# Fitting a three-helix minibinder to a DUF433 protein

The target was a DUF433 domain-containing protein from Nostocales: MATATNIGTLVTCSPDINNGRPVITGTKTSVSRVVVLYKQGANAEEIARRISHLNLAQVYAALAYYHVNRHQIETELAQAEAEYWNLAELHSQKDKNTDE

The starting binder had 90 residues: SEEEEKKFLEELDKLEKYIIEEVQEEAVKNLKDPKDKKEIKKLISLVAVFGLKAVRQAKTPEERKQALKDLIKALKIVFKLAEELAKEEQ

Modelled complex:
Amino acid sequence: MATATNIGTLVTCSPDINNGRPVITGTKTSVSRVVVLYKQGANAEEIARRISHLNLAQVYAALAYYHVNRHQIETELAQAEAEYWNLAELHSQKDKNTDE
Amino acid sequence: SEEEEKKFLEELDKLEKYIIEEVQEEAVKNLKDPKDKKEIKKLISLVAVFGLKAVRQAKTPEERKQALKDLIKALKIVFKLAEELAKEEQ
Repeated sequence: MATATNIGTLVTCSPDINNGRPVITGTKTSVSRVVVLYKQGANAEEIARRISHLNLAQVYAALAYYHVNRHQIETELAQAEAEYWNLAELHSQKDKNTDE
Repeated sequence: SEEEEKKFLEELDKLEKYIIEEVQEEAVKNLKDPKDKKEIKKLISLVAVFGLKAVRQAKTPEERKQALKDLIKALKIVFKLAEELAKEEQ
């Protein structure tokens, strides 16, 4: 019997979507985007207001997904953040002339 | 003021949406190979999420300016990579 909405369907994790990273179903918004705001101090209602195309159920689903998969998501976040800093070559401050 | 900071954060949220929804597509517009498109889209998403995370975390105007410069530098690098990939596909 499947007439009730499965909250898990609000998050999609597929190799063909967002490079396999979880996204809120039907949007381009990643769980990571939601989690970053959450870890910076925003609660779910504030996140839904700030990412205005999301409703509160979608935000809670992303946060629930994060908490269920916390170790994996934290590892992915740390790896992705390191990739960002390496992209800009910000870790190779050989003589501090990289900002111009 | 708190109101000015709230407005600034709202502008950053708009910028993040713009990068994910518009800049990503612009970066891949001349690419044909799906693998190249996927990689460039991933890099743009990294810049949006973590570049703006760094801007929000900045505690001084100087740190905020540097975080914005880092974000712009990262975007320029991704666009140059996309341009180079497009040339290799030709």

The site combined a long target helix, carrying E81, Y84, W85 and L87, with a basic patch around K28, R33 and R50 and a loop around N19. The binder's first helix offered acidic side chains to the basic patch. Its second laid L46, V47 and F50 against the long helix, and its third reached further along that same helix.

Every structure and binding outcome here was predicted in silico, not measured. Each candidate was built from, and compared with, the best design up to that point, called the parent sequence.

## The long helix and the rim of the site

Carrying I77A, the binder was predicted to bind more strongly than the parent sequence. I77, on the third helix, had rested on target L87 and A88, whereas alanine touched only L87. Binder A74 now reached A88, and binder L46 met target Y84. Removing a branched side chain may have let the helices settle closer together. I77A was carried forward.

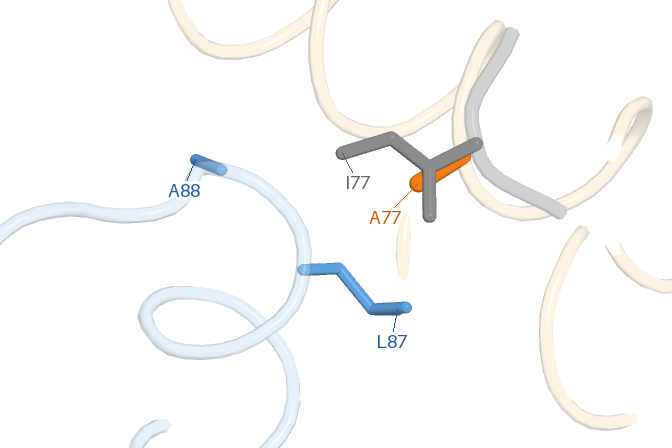
I77A beside target L87 and A88, with the old side chain in gray, the new one in orange and target residues in blue. Dashes in these pictures mark polar contacts in a single prediction; the text counts only contacts that most of the models share.

If I had to sum up the prediction for E16M + K53Y, it would be much worse. Binder E16 had formed a salt bridge with target R33, while K53 had formed one with target E81 and lain against V36 and Q40. Neither replacement could pair charges, which may have mattered, but the model found no reliable arrangement of the complex to inspect.

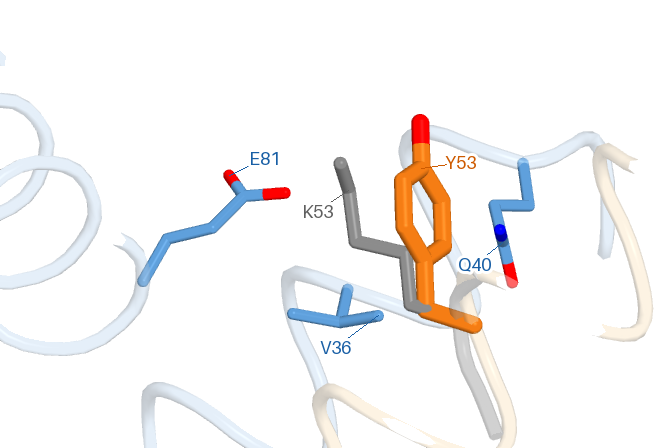
K53Y laid onto the earlier design's pose, with target V36, Q40 and E81.

Following K17R + K42Y, the target was expected to be bound better than by the parent sequence. On the first helix, K17 had lacked a steady partner, but arginine hydrogen-bonded to target S52. On the second, K42 had only grazed the target, whereas tyrosine settled against its N18, N19 and R21. A broad ring with a polar tip plausibly suited that loop, though either substitution could have supplied the gain. Both were kept.

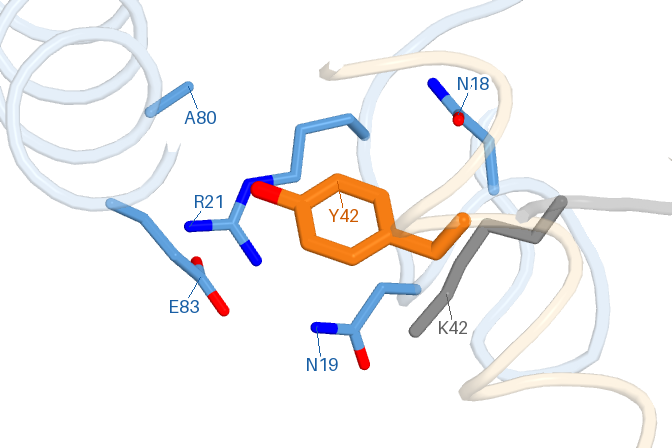
K42Y with target N18, N19, R21, A80 and E83.

Modelled binding by the K38G + L71A variant trailed far behind the parent sequence. Binder K38 had made a salt bridge with target D16, which glycine gave up. Position 71 kept its hydrogen bond to target Y84, made through the backbone, but binder L46 lost Y84 and A77 lost target L87. Both substitutions removed bulk and glycine is a poor helix former, so the binder's own fold may also have suffered.

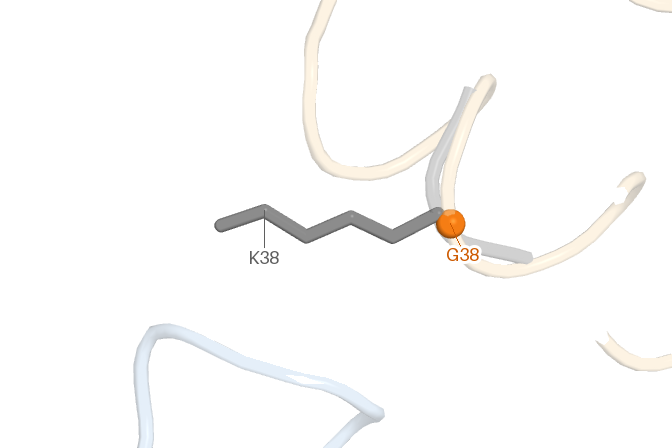
K38G, shown with the old binder laid onto the new pose and no target residue near enough to draw.

## The basic patch and the asparagine loop

With R17L + E25D, the binder was probably a far weaker one than the parent sequence, according to the model. Leucine could not replace the hydrogen bond from binder R17 to target S52, and merely brushed target R33 and H53. The shorter aspartate at 25 still paired with target K28. The visible loss was therefore at 17, although the two effects were not separated.

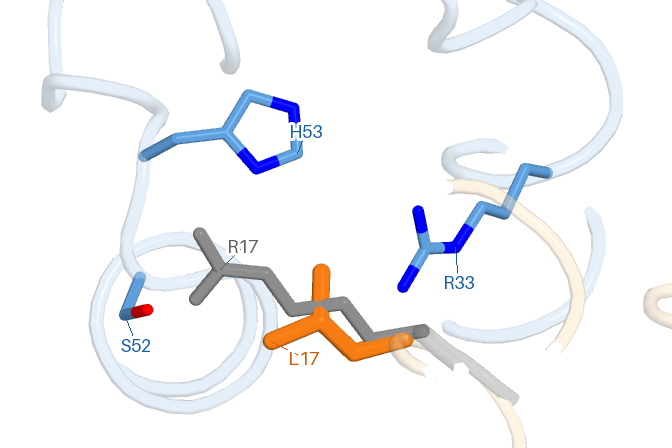
R17L with target R33, S52 and H53.

The computed verdict on E16Q + Y42L was much worse. Glutamine kept roughly the shape of binder E16 without its charge, and the salt bridge to target R33 disappeared. Leucine at 42 hardly reached target N18, N19 and R21, which tyrosine had covered. Either loss could account for the drop.

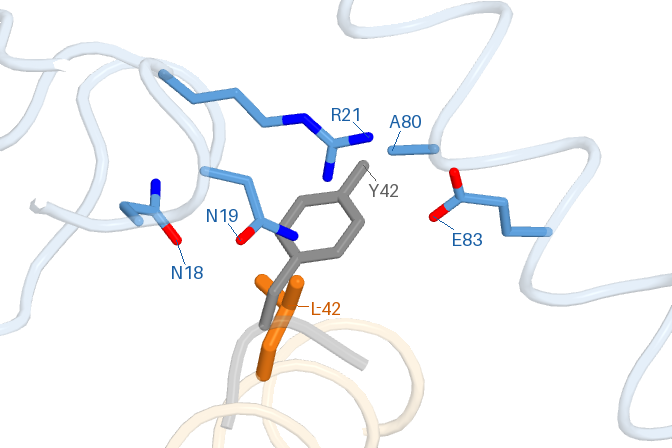
Y42L with target N18, N19, R21, A80 and E83.

After R17H + L52G, the target was predicted to be held more tightly than by the parent sequence. Histidine traded the hydrogen bond to target S52 for contact with target H53, and binder E21 gained a backbone hydrogen bond with target K28. Neither leucine nor glycine at binder position 52 touched the target steadily, so any effect there was presumably indirect. A compact polar ring at 17 may have helped seat the first helix, but the credit stayed with the pair. Both joined the parent sequence.

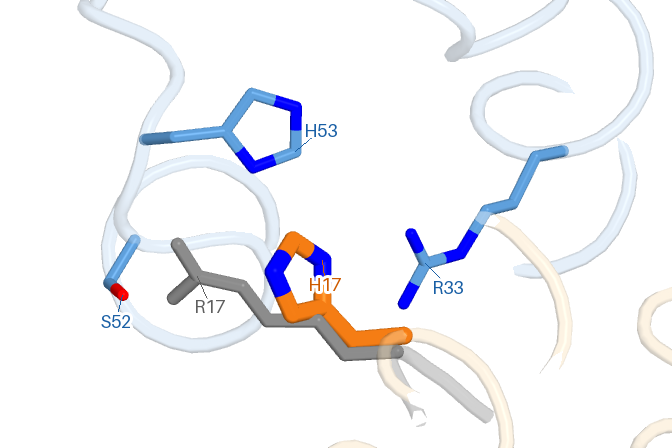
R17H with target R33, S52 and H53.

## Around target Y84 and L87

Predicted binding by the V47K + A77K variant fell well short of the parent sequence. Binder V47 had sat on target Y84, and lysine extended to L87 as well. At 77, lysine only skimmed target L87, L90 and H91, while binder A74 lost L87 and A88 and D70 lost target W85. Long, charged side chains on this largely nonpolar face probably pushed the third helix away.

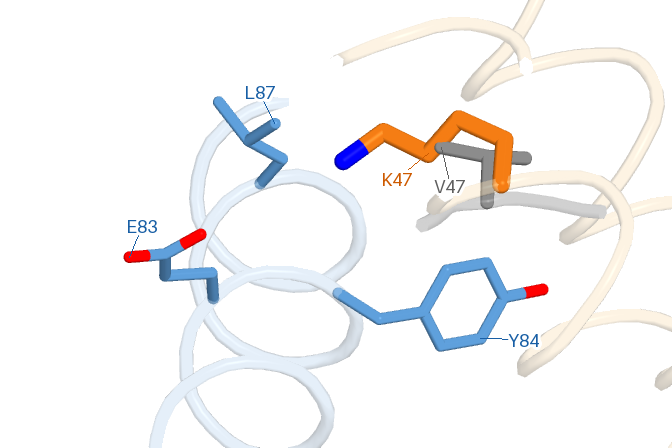
V47K with target E83, Y84 and L87.

Carrying V47F alone, the binder was expected to be much weaker than the parent sequence. The ring touched target E83 and L87 in addition to Y84, but the binder shifted. Its E16 switched salt-bridge partners from target R33 to R50, its D13 stopped resting on R50, and its H17 left target H53. Together with the lysine result, this suggested that position 47 had little spare room, even for a hydrophobic group.

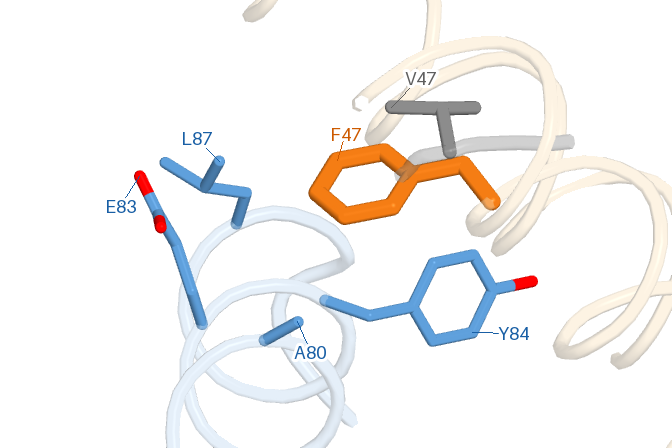
V47F with target A80, E83, Y84 and L87.

In short, the prediction for I20W + A74V was far worse. Tryptophan spread beyond the isoleucine's partners, target K28 and R33, onto T29 and S30, and hydrogen-bonded to the K28 backbone. Valine kept the alanine's neighbours, target Y84, L87 and A88. Yet binder E16 lost its salt bridge to R33, and L71 its hydrogen bond to Y84. Extra bulk at one or both positions seemed to disturb existing contacts.

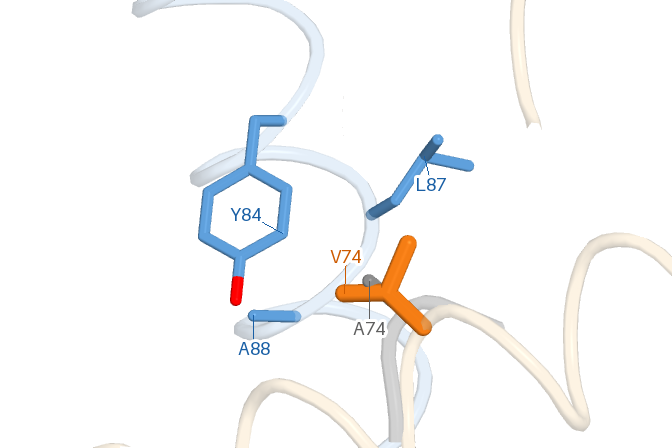
A74V with target Y84, L87 and A88.

Following G51R + K73R, modelled binding to the target was far poorer than with the parent sequence. Binder G51 had lain just within reach of target Y84, and K73 had contacted target H91 and hydrogen-bonded to S92. The variant could not be placed with confidence. Crowding by arginine where glycine had been was a plausible cause, but remained a guess.

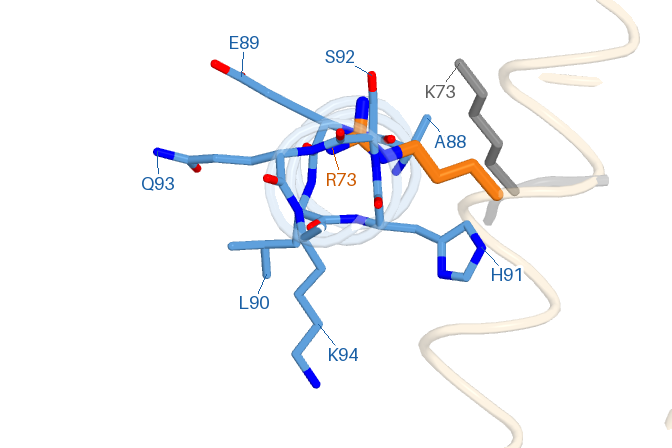
K73R laid onto the earlier design's pose, with the target stretch from A88 to K94.

## Target R33, H91 and the flanks of the long helix

Computed binding by the E16M + E84H variant lagged behind the parent sequence. Methionine made only glancing contact with target R33, where glutamate had formed a salt bridge. Binder position 84 had no steady target contact before or after. The missing charge pair was thus the likelier cause, consistent with the earlier candidates that neutralized position 16.

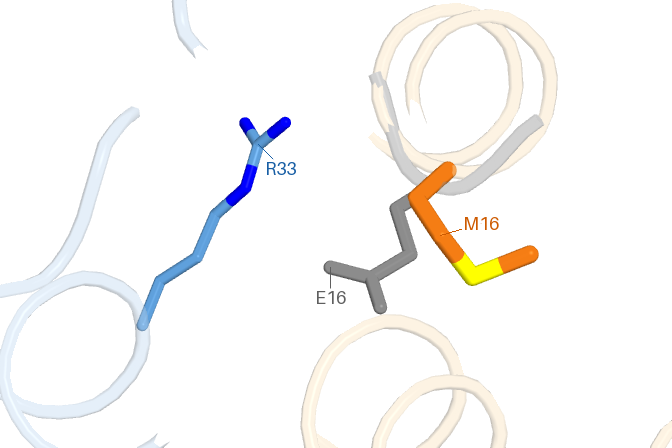
E16M with target R33.

With K76F, the binder was predicted to be about as strong as the parent sequence. Lysine and phenylalanine both lay against target H91, and the aromatic ring brought no evident advantage at this edge of the third helix. The parent sequence kept K76.

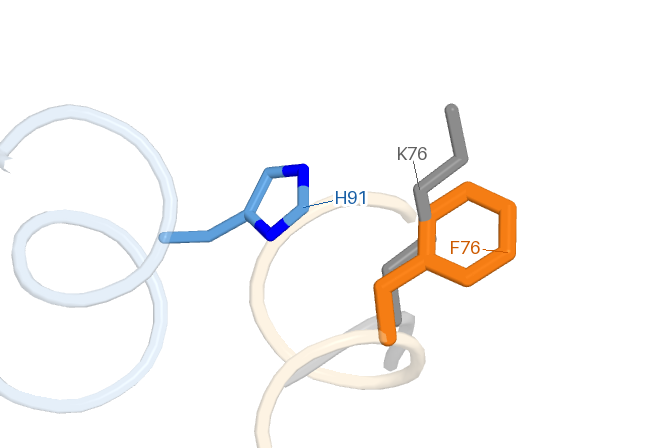
K76F with target H91.

I would sum up the modelled effect of Q57M + V78N as much worse. Methionine made firmer contact with target Q40 than glutamine had, but asparagine at 78 nearly lost target L87, on which valine had rested. Binder H17, E21 and L46 also lost contacts. A polar amide was probably a poor partner for that leucine, though Q57M may have contributed.

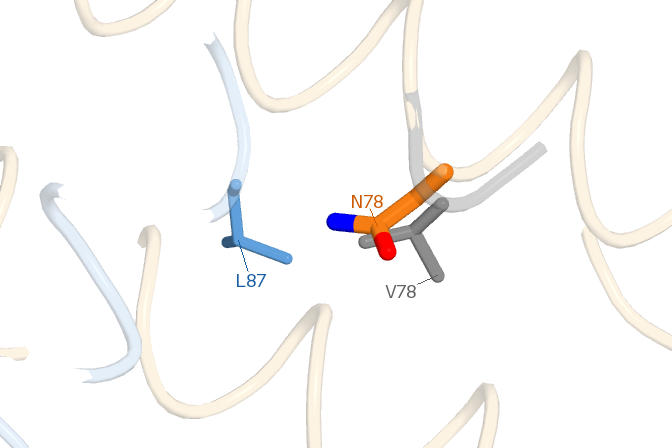
V78N with target L87.

After E16M + L71K, the target was expected to be bound far less well than by the parent sequence. Position 16 again lost target R33, and the first helix's contacts rearranged: H17 moved from target H53 to R33, and I20 left target K28 and R33. Lysine at 71 preserved the backbone hydrogen bond to target Y84. Since this drop was larger than with E16M + E84H, the leucine side chain may have mattered, perhaps within the binder's core.

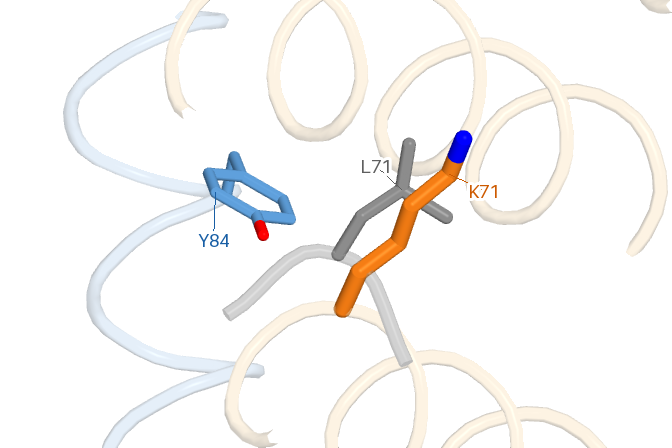
L71K with target Y84.

Predicted binding by the K76S variant resembled that of the parent sequence. Serine scarcely reached target H91, which lysine had touched. With phenylalanine also neutral, that contact appeared to contribute little, and K76 stayed.

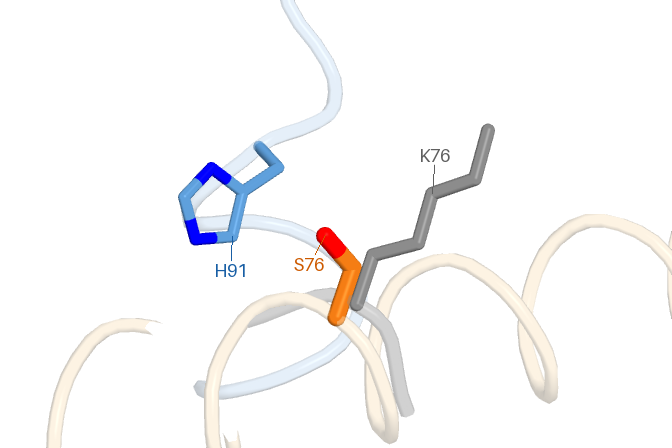
K76S with target H91.

## What this target wants

The best design combined K17H + K42Y + L52G + I77A. It was predicted to bind far better than the starting design, with a confidently modelled interface.

Its sequence was: SEEEEKKFLEELDKLEHYIIEEVQEEAVKNLKDPKDKKEIKYLISLVAVFGGKAVRQAKTPEERKQALKDLIKALKAVFKLAEELAKEEQ

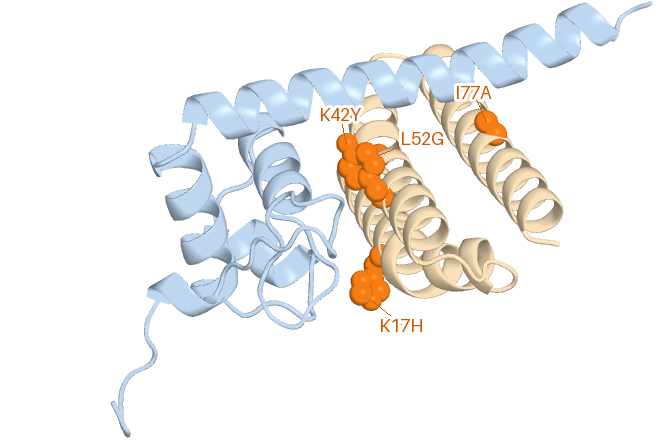
The whole final complex, with the target in pale blue, the binder in pale orange and side chains that differ from the start as orange spheres.

The predictions favored a close, mostly nonpolar fit along the target's long helix. Binder L46 and F50 covered the area around target A80 and Y84, though neither was varied. Beside them, the preferred side chains were modest: valine at 47 and 78, alanine at 74 and 77. The clearest evidence came from the single substitutions I77A and V47F.

Around that centre, the favored design paired charges: binder D13, E16, E25 and K53 met target R50, R33, K28 and E81, respectively. Polar rings at binder positions 17 and 42 lay against target H53 and the asparagine loop. Where these positions were tested, it was always in pairs, so their individual worth was less certain. Position 76 tolerated both large and small side chains.

The predictions argued against adding bulk or charge near target Y84 and L87, neutralizing binder E16, or replacing binder L71. Touching more of the target was no guarantee of a gain when established contacts were lost along the way.